# Side-chain replacements in a nanobody against a transposase

The target is a transposase, or possibly one domain of it: MRQNQAETRRQQNVAKRSMTKEAKQLAGLIAGLRESLEEIHKERAGTKLSGAEMGLLDERRNNLLLTIAALNDRLSAVQGLINLGRPHIIRVH

The starting nanobody, numbered sequentially along its chain, is: QVQLVETGGGLVQPGGSLRLSCAASGFTSGIPFMGWARQVPGKGLEWVSYILEGGFTYYQDSVKGRFTISRDNAKSTVYLQMNSLKPEDTAVYYCATLEYDRKYGKFDFSWGQGTQVTVSS

Modelled complex:
């Protein structure tokens, strides 16, 4: 087996750039979803709504929250790896 | 409005494979997020897998190594290849997209009607 410090560093740099790009995409999506939640809050607070209209807003809110939770879980994992100063390949199992 | 057309569900024996497809139309801007959620009988909705516009993927632990998500941006279609299926994978699978509507500065979230996947002997 051949050890190559330059090749290892190149692979580490590629992985770090990929995780940084992913973290930026995740953060952008989460921020936009939170903005959409804020608009739902304003709609609920600013008008008298029927039970059916309130139900639709609640369904949209719940879907946004479920999605934000999944994206935050992934973002936290990616940020943890970046903060260790070295990218790692994450294996499932 | 965004419309999602899901195909590929059905009945399969344990160990079998299915490929789900979901084609999106009617969107007015990019679709930064496409994915699959499922509702197992008697349980709430859970994300199975998603793929971001940049190609980054996510899988819940129970499907890693068995399911593969991909997207064809030219066709606005997301796929879920499901291999080594188990009875525990039995659920209604929903395709979902997030579109960023630049005109209104908001995300629009769209869900398909769902497709049944049944894994049974």
């Amino acid at each position: 087996m051949r050890q190559n410090q330059a090749e290892t560093r190149r692979q580490q740099n590629v992985a770090k750039r990929s995780m940084t790009k992913e973290a930026k995409q995740l953060a952008g999506l989460i921020a936009g979803l939170r903005e959409s939640l804020e608009e739902i809050h304003k709609e609920r607070a600013g008008t008298k709504l029927s039970g059916a209209e309130m139900g639709l807003l609640d369904e949209r809110r719940n879907n946004l929250l479920l999605t934000i939770a999944a994206l935050n879980d992934r973002l936290s994992a990616v940020q943890g790896l970046i903060n260790l100063g070295r990218p790692h390949i994450i294996r499932v199992h | 409005q965004v419309q999602l057309v899901e195909t590929g569900g059905g009945l399969v024996q344990p160990g079998g494979s299915l490929r789900l497809s979901c084609a999106a139309s009617g969107f007015t801007s990019g679709i930064p997020f496409m994915g699959w959620a499922r509702q197992v009988p008697g349980k709430g909705l859970e994300w199975v897998s998603y793929i971001l516009e940049g190609g980054f993927t996510y899988y819940q632990d129970s499907v890693k190594g068995r399911f593969t998500i991909s997207r064809d941006n030219a066709k606005s279609t997301v796929y879920l290849q499901m291999n080594s299926l188990k009875p525990e994978d039995t659920a209604v699978y929903y395709c979902a997209t997030l579109e960023y509507d630049r005109k209104y500065g908001k995300f629009d979230f769209s869900w398909g009607q769902g497709t049944q996947v049944t894994v049974s002997s």

All structures and binding effects here are model predictions, and experiments might show otherwise.

## 1. Positions 52 and 105

The first candidate changes the binder's Leu52 to Ala in the CDR2 loop and Gly105 to Asn in CDR3. The starting design has no reliable pose, so their contacts are unknown. The pair is expected to hurt binding. The candidate cannot be placed either, leaving no structural explanation.

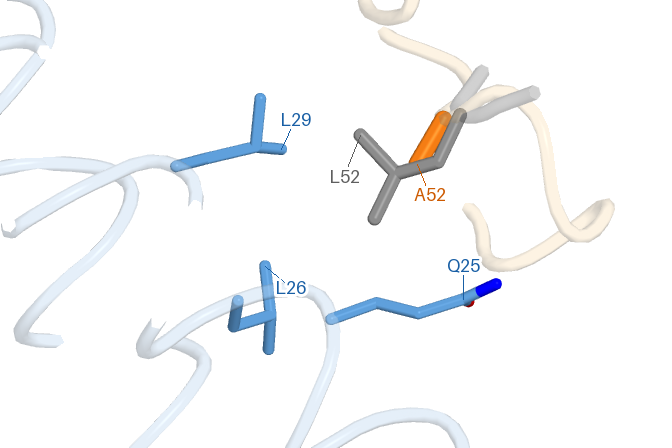
Leu52 to Ala with target Gln25, Leu26 and Leu29; the old side chain is gray, the new orange and the target residues blue. Here and below, any dashes link polar atoms that lie close in one sampled model; the text goes by what most predictions agree on, which may be fewer bonds.

## 2. Positions 56 and 107

Phe56 to Tyr in CDR2 adds a hydroxyl, while Phe107 to Met in CDR3 removes a ring. Predicted binding is weaker than at the start, and the pose remains uncertain.

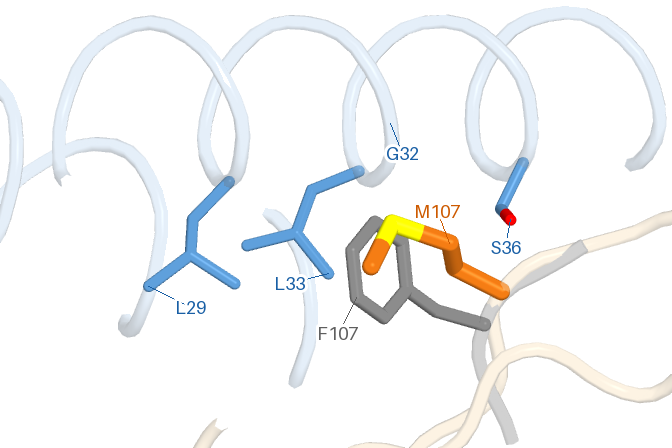
Phe107 to Met with target Leu29, Gly32, Leu33 and Ser36.

## 3. Positions 50 and 106

Tyr50 to Lys and Lys106 to Leu move a positive charge from CDR3 to CDR2. This is predicted to impair binding, again without trustworthy contacts to interpret.

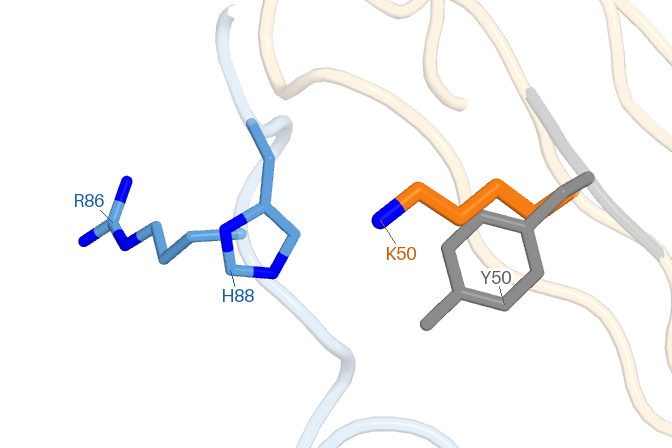
Tyr50 to Lys with target Arg86 and His88, the old binder overlaid on the new pose.

## 4. Positions 52 and 105

Leu52 to Phe enlarges a CDR2 side chain, and Gly105 to Glu adds an acid to CDR3. The candidate is predicted to bind more weakly and finds no settled placement.

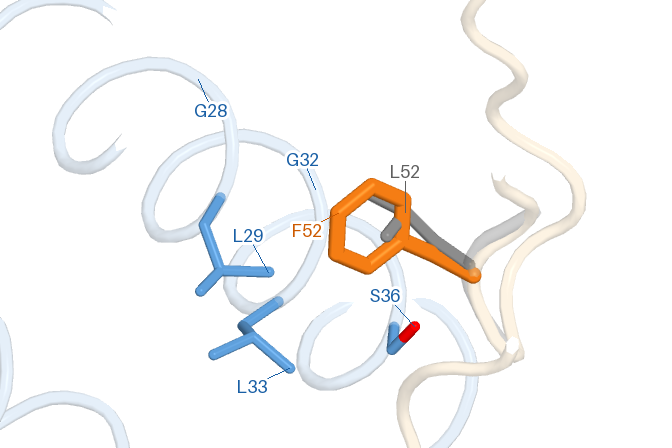
Leu52 to Phe with target Leu29, Gly32 and Leu33, the old binder overlaid on the new pose.

## 5. Positions 50 and 52

Tyr50 to Asn and Leu52 to Pro both alter CDR2. Together they are expected to hurt, so the starting sequence remains the working design. Without a dependable pose, the cause is unclear.

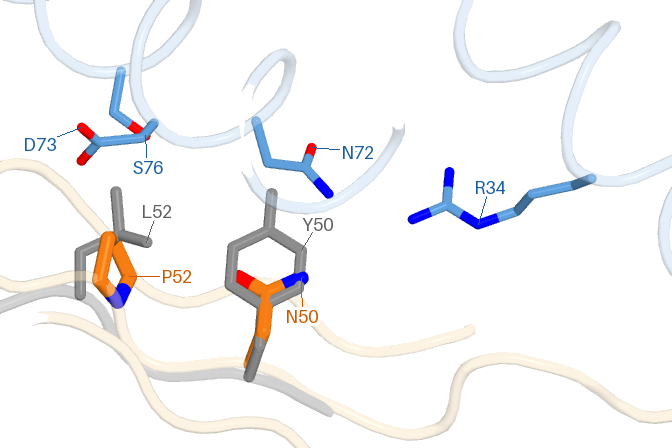
Tyr50 to Asn and Leu52 to Pro with target Arg34, Asn72 and Asp73, the old binder overlaid on the new pose.

## 6. Positions 106 and 108

Lys106 to Arg and Asp108 to Glu lengthen two CDR3 side chains while preserving their charges. The candidate is predicted to bind far more tightly and becomes the working design.

A credible pose emerges on the target's helices. Arg106 rests against target Ser36 and forms a salt bridge with Glu43, though it lies near the like-charged target Arg60. Binder Glu108 forms a salt bridge with that arginine. Longer reach may let the charges pair, but neither replacement is tested alone.

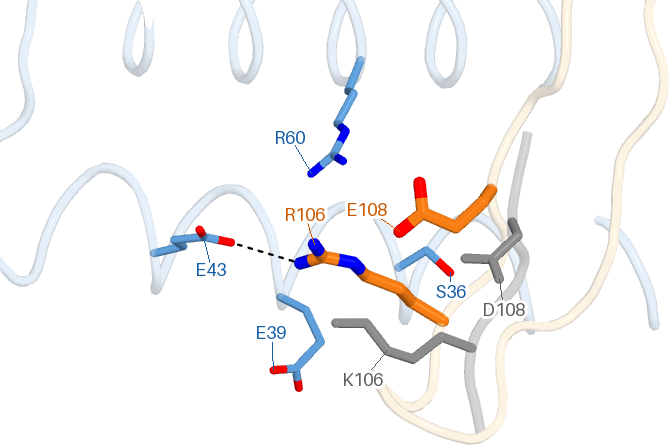
Lys106 to Arg and Asp108 to Glu with target Ser36, Glu39, Glu43 and Arg60.

## 7. Positions 57 and 58

In CDR2, Thr57 to Ile alters a residue that grazes target Glu22 and Arg74, and Tyr58 to Leu removes a ring lying against target Ala70 and Arg74. The pair is predicted to be severely damaging. The pose becomes unreliable, perhaps because aliphatic side chains suit this charged patch poorly.

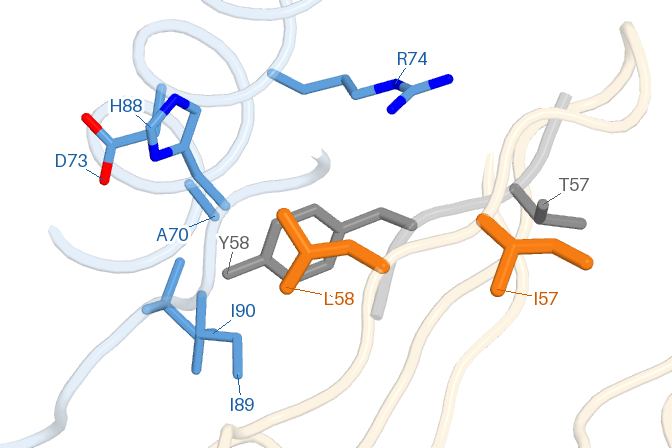
Thr57 to Ile and Tyr58 to Leu with target residues including Ala70, Asp73 and Arg74.

## 8. Positions 52 and 109

Leu52 to Ala shortens a side chain touching target Gln25 and Leu26, while Phe109 to Ile replaces a CDR3 ring against target Asn63, Leu64 and Thr67. Much weaker binding is predicted. No clear pose survives, and the loss of leucine's hydrophobic contact is one plausible contributor.

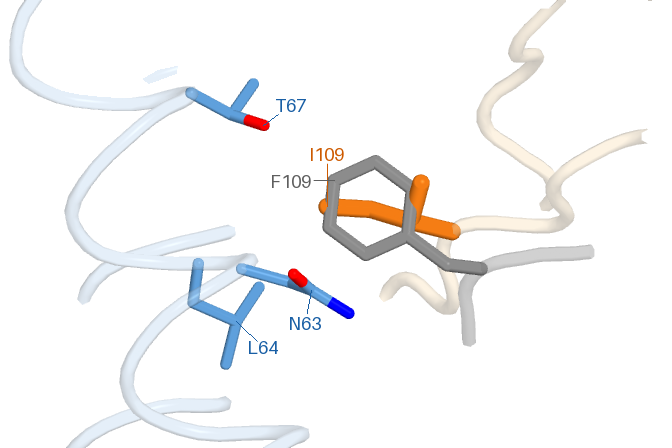
Phe109 to Ile with target Asn63, Leu64 and Thr67.

## 9. Positions 53 and 109

Glu53 to Val changes a CDR2 residue that brushes target Gln25. Phe109 to Asp puts an acid where the ring meets target Asn63, Leu64 and Thr67. The combination is predicted to improve binding, and both replacements are carried forward.

Val53 still brushes target Gln25, and Asp109 retains only target Leu64. Elsewhere, binder Pro32 gains contact with target Leu29, while binder Leu52 leaves target Gln25 and Arg106 loses its salt bridge. An acid may suit the neighborhood of target Arg60, but the contacts do not readily explain the gain.

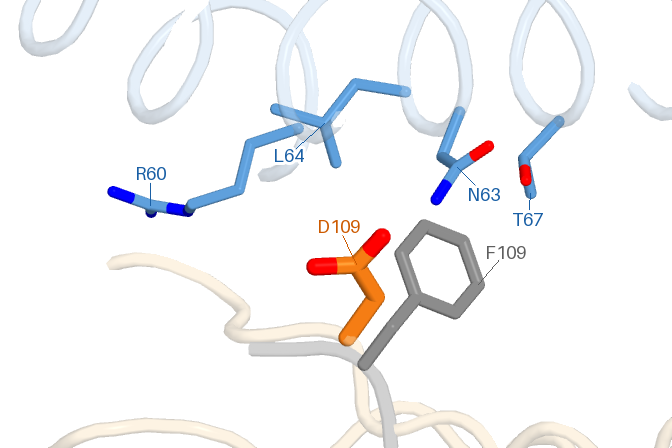
Phe109 to Asp with target Arg60, Asn63, Leu64 and Thr67.

## 10. Positions 33 and 105

Phe33 to Lys replaces a CDR1 ring seated on target Leu29 and Leu71, and Gly105 to Glu alters a residue skimming target Glu35. These are expected to hurt greatly. The candidate cannot be placed reliably, possibly because burying a charge between leucines is costly.

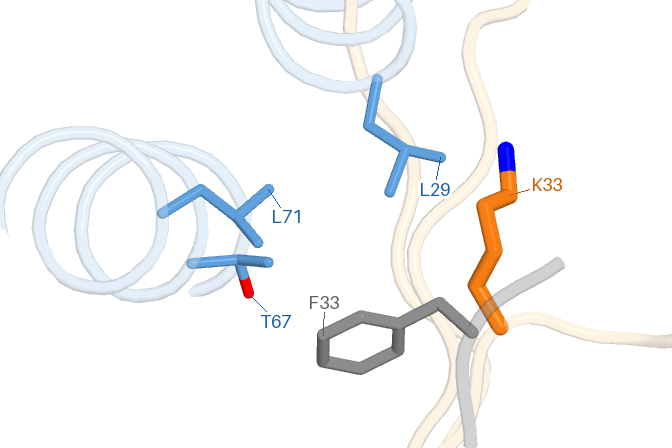
Phe33 to Lys, overlaid on the earlier pose, with target Leu29, Thr67 and Leu71.

## 11. Positions 56 and 109

Phe56 to Leu removes a ring lying along target Lys21, Glu22 and Gln25, while Asp109 to Ser removes the acid beside target Leu64. The candidate is predicted to bind far more weakly. Its pose is uncertain. Leucine may cover those long target side chains less well than a flat ring, though serine could share the blame.

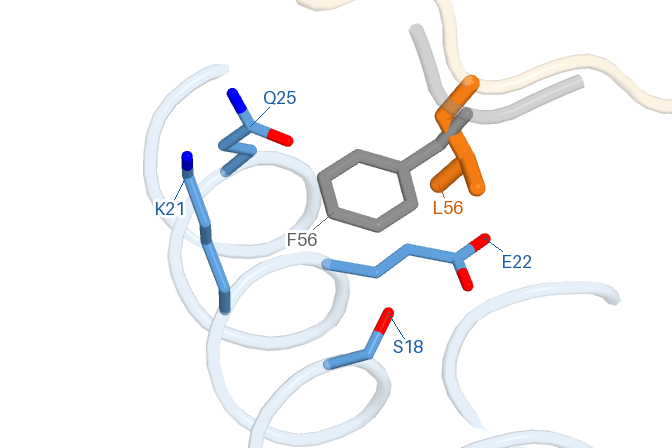
Phe56 to Leu with target Ser18, Lys21, Glu22 and Gln25.

## 12. Positions 98 and 104

In CDR3, Leu98 to Ile reshapes a contact with target Leu33, and Tyr104 to Arg changes a residue with no consistent partner. The pair is predicted to be advantageous and joins the working design.

Ile98 reaches both Leu29 and Leu33 of the target, while Arg104 makes no lasting contact. A better hydrophobic fit is a likely reason, although an effect of arginine cannot be excluded.

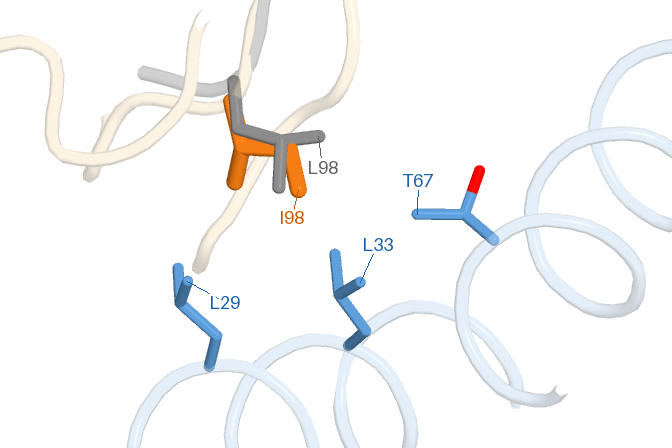
Leu98 to Ile with target Leu29, Leu33 and Thr67.

## 13. Positions 33 and 58

Phe33 to Leu shrinks the side chain spanning target Leu29 and Leu71. Tyr58 to Phe takes the hydroxyl from a residue that now only grazes target Arg74. Together they are predicted to impair binding. Leu33 of the binder keeps target Leu29 but loses Leu71, and Phe58 has no stable contact. Leucine seems too short to bridge the patch.

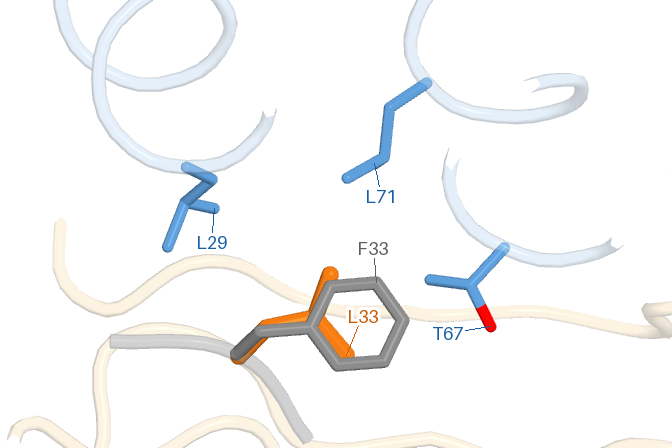
Phe33 to Leu with target Leu29, Thr67 and Leu71.

## 14. Positions 32 and 58

Pro32 to Thr alters a CDR1 contact with target Leu29, alongside Tyr58 to Phe near target Arg74. Both are predicted to be tolerated, with little change, and the working design stands. Thr32 touches target Leu29 only lightly, as Phe58 does target Arg74, suggesting that neither the proline contact nor the hydroxyl is essential.

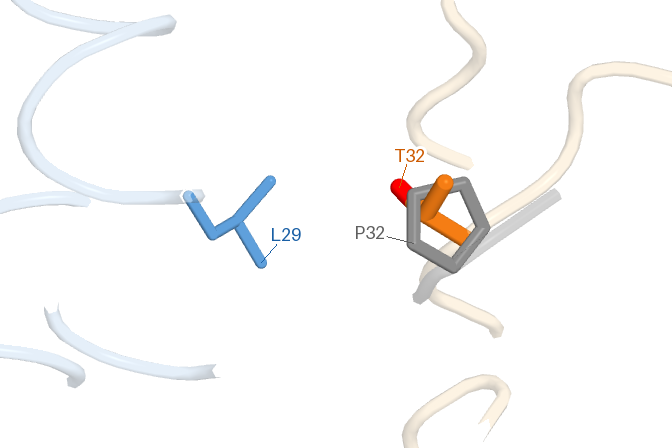
Pro32 to Thr with target Leu29.

## 15. Positions 58 and 105

Tyr58 to Phe, beside target Arg74, now accompanies Gly105 to Arg, at a position currently without a regular partner. Predicted binding is essentially unchanged, and neither is kept.

Neither new residue holds a target contact, and a salt bridge gained between binder Arg106 and target Glu39 brings no evident net benefit. The repeated tolerance of Phe58 points to position 33 as the likelier problem in candidate 13.

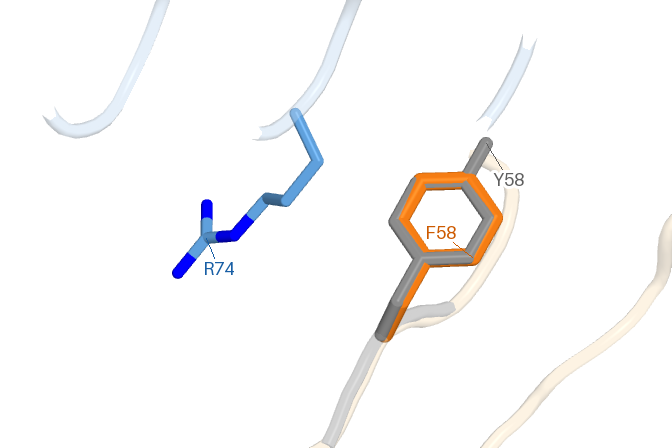
Tyr58 to Phe with target Arg74.

## 16. Positions 53 and 56

Val53 to Glu restores the acid near target Gln25, and Phe56 to Lys replaces the ring on target Lys21, Glu22 and Gln25. The effect is predicted to be highly damaging. The pose is no longer defined, suggesting that possible charge pairing with target Glu22 does not replace aromatic packing.

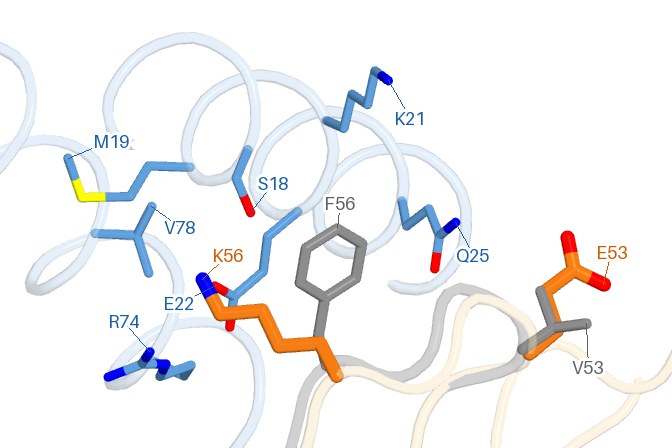
Val53 to Glu and Phe56 to Lys, overlaid on the earlier pose, with target residues including Lys21, Glu22 and Gln25.

## 17. Positions 33 and 107

Phe33 to Trp enlarges the ring on target Leu29 and Leu71. Phe107 to Leu changes a residue that covers target Leu29 and Gly32 and makes a backbone hydrogen bond to Ser36. The candidate is predicted to bind much more weakly. All these contacts persist, so they do not explain the loss; exact shape may matter at either position.

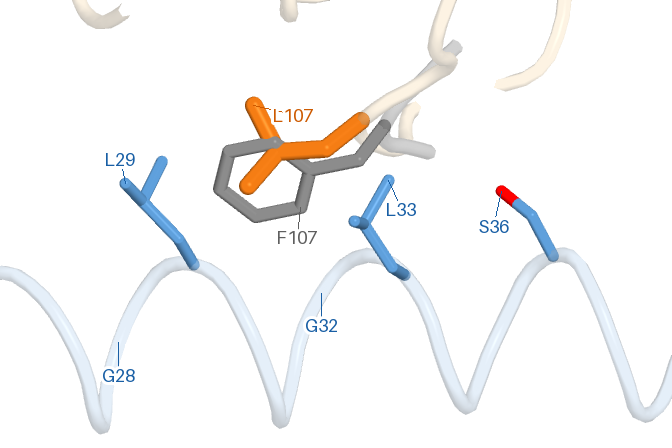
Phe107 to Leu with target Gly28, Leu29, Gly32, Leu33 and Ser36.

## 18. Positions 33 and 106

Phe33 to Asn puts an amide by target Leu29 and Leu71, while Arg106 to Gly deletes a side chain now resting on target Glu39. This is expected to hurt severely. No convincing pose remains, plausibly reflecting lost hydrophobic cover, a looser CDR3, or both.

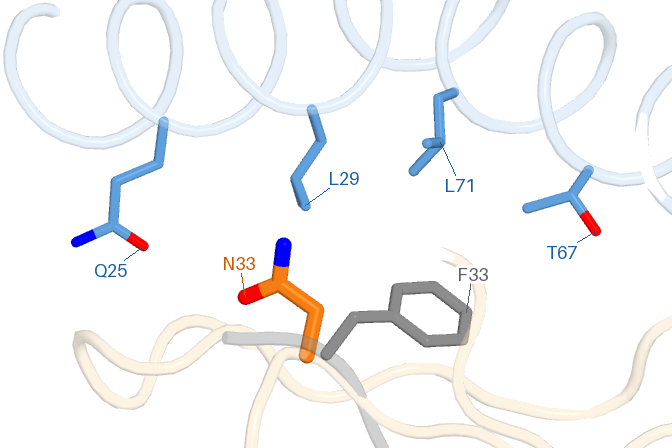
Phe33 to Asn, overlaid on the earlier pose, with target Gln25, Leu29, Thr67 and Leu71.

## 19. Positions 53 and 56

Val53 to Ile extends the residue brushing target Gln25, and Phe56 to Ile replaces the ring along target Lys21, Glu22 and Gln25. The pair is predicted to impair binding sharply.

Ile53 keeps its glancing contact, but Ile56 reaches only target Glu22, and binder Leu52 loses target Leu26. The ring probably helps seat the surrounding loop.

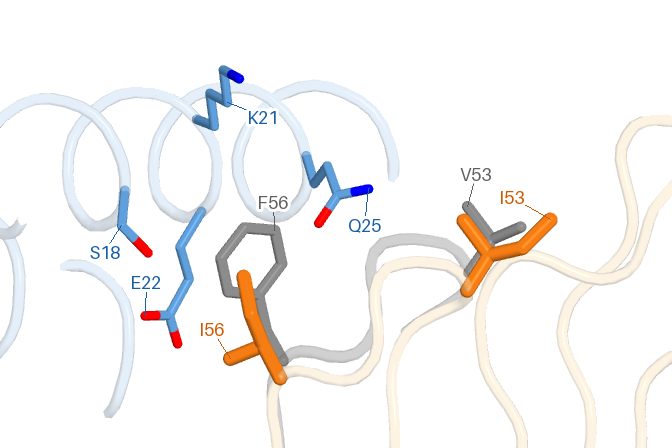
Val53 to Ile and Phe56 to Ile with target Ser18, Lys21, Glu22 and Gln25.

## The final design and what the target favors

Candidate 12 is the best design overall: QVQLVETGGGLVQPGGSLRLSCAASGFTSGIPFMGWARQVPGKGLEWVSYILVGGFTYYQDSVKGRFTISRDNAKSTVYLQMNSLKPEDTAVYYCATIEYDRKRGRFEDSWGQGTQVTVSS

It carries Glu53 to Val, Leu98 to Ile, Tyr104 to Arg, Lys106 to Arg, Asp108 to Glu and Phe109 to Asp. It is predicted to bind far more tightly than the start, with moderate confidence in the modelled interface.

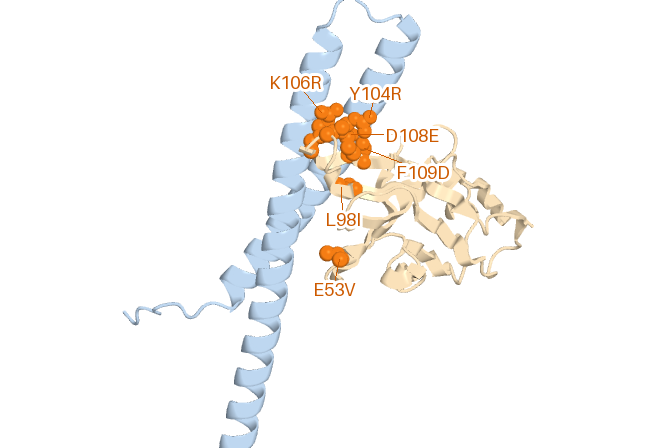
The final complex, with the target pale blue, the binder pale orange and side chains that differ from the start as orange spheres.

The predictions favor closely fitted hydrophobic side chains over the target's helical leucines. Binder Pro32, Phe33, Ile98 and Phe107 gather around target Leu29. In CDR2, Leu52 covers target Leu26, Phe56 lies along target Lys21, Glu22 and Gln25, and Gly54 makes a backbone hydrogen bond to that glutamine. Framework residues Leu45, Trp47 and Trp111, never varied, join Tyr50 against the target stretch from Asn63 to Leu71.

Toward the charged end of the site, the favored CDR3 has Arg106 against target Glu39, Glu108 paired with target Arg60, and Asp109 beside target Leu64. Binder positions 32, 58 and 105 appear to accept Thr, Phe and Arg, respectively.

Because replacements come in pairs, individual preferences remain inferences. The predictions argue most consistently for keeping phenylalanine at binder positions 33 and 56, avoiding smaller, polar or bulkier residues at 33 and aliphatic or positively charged ones at 56.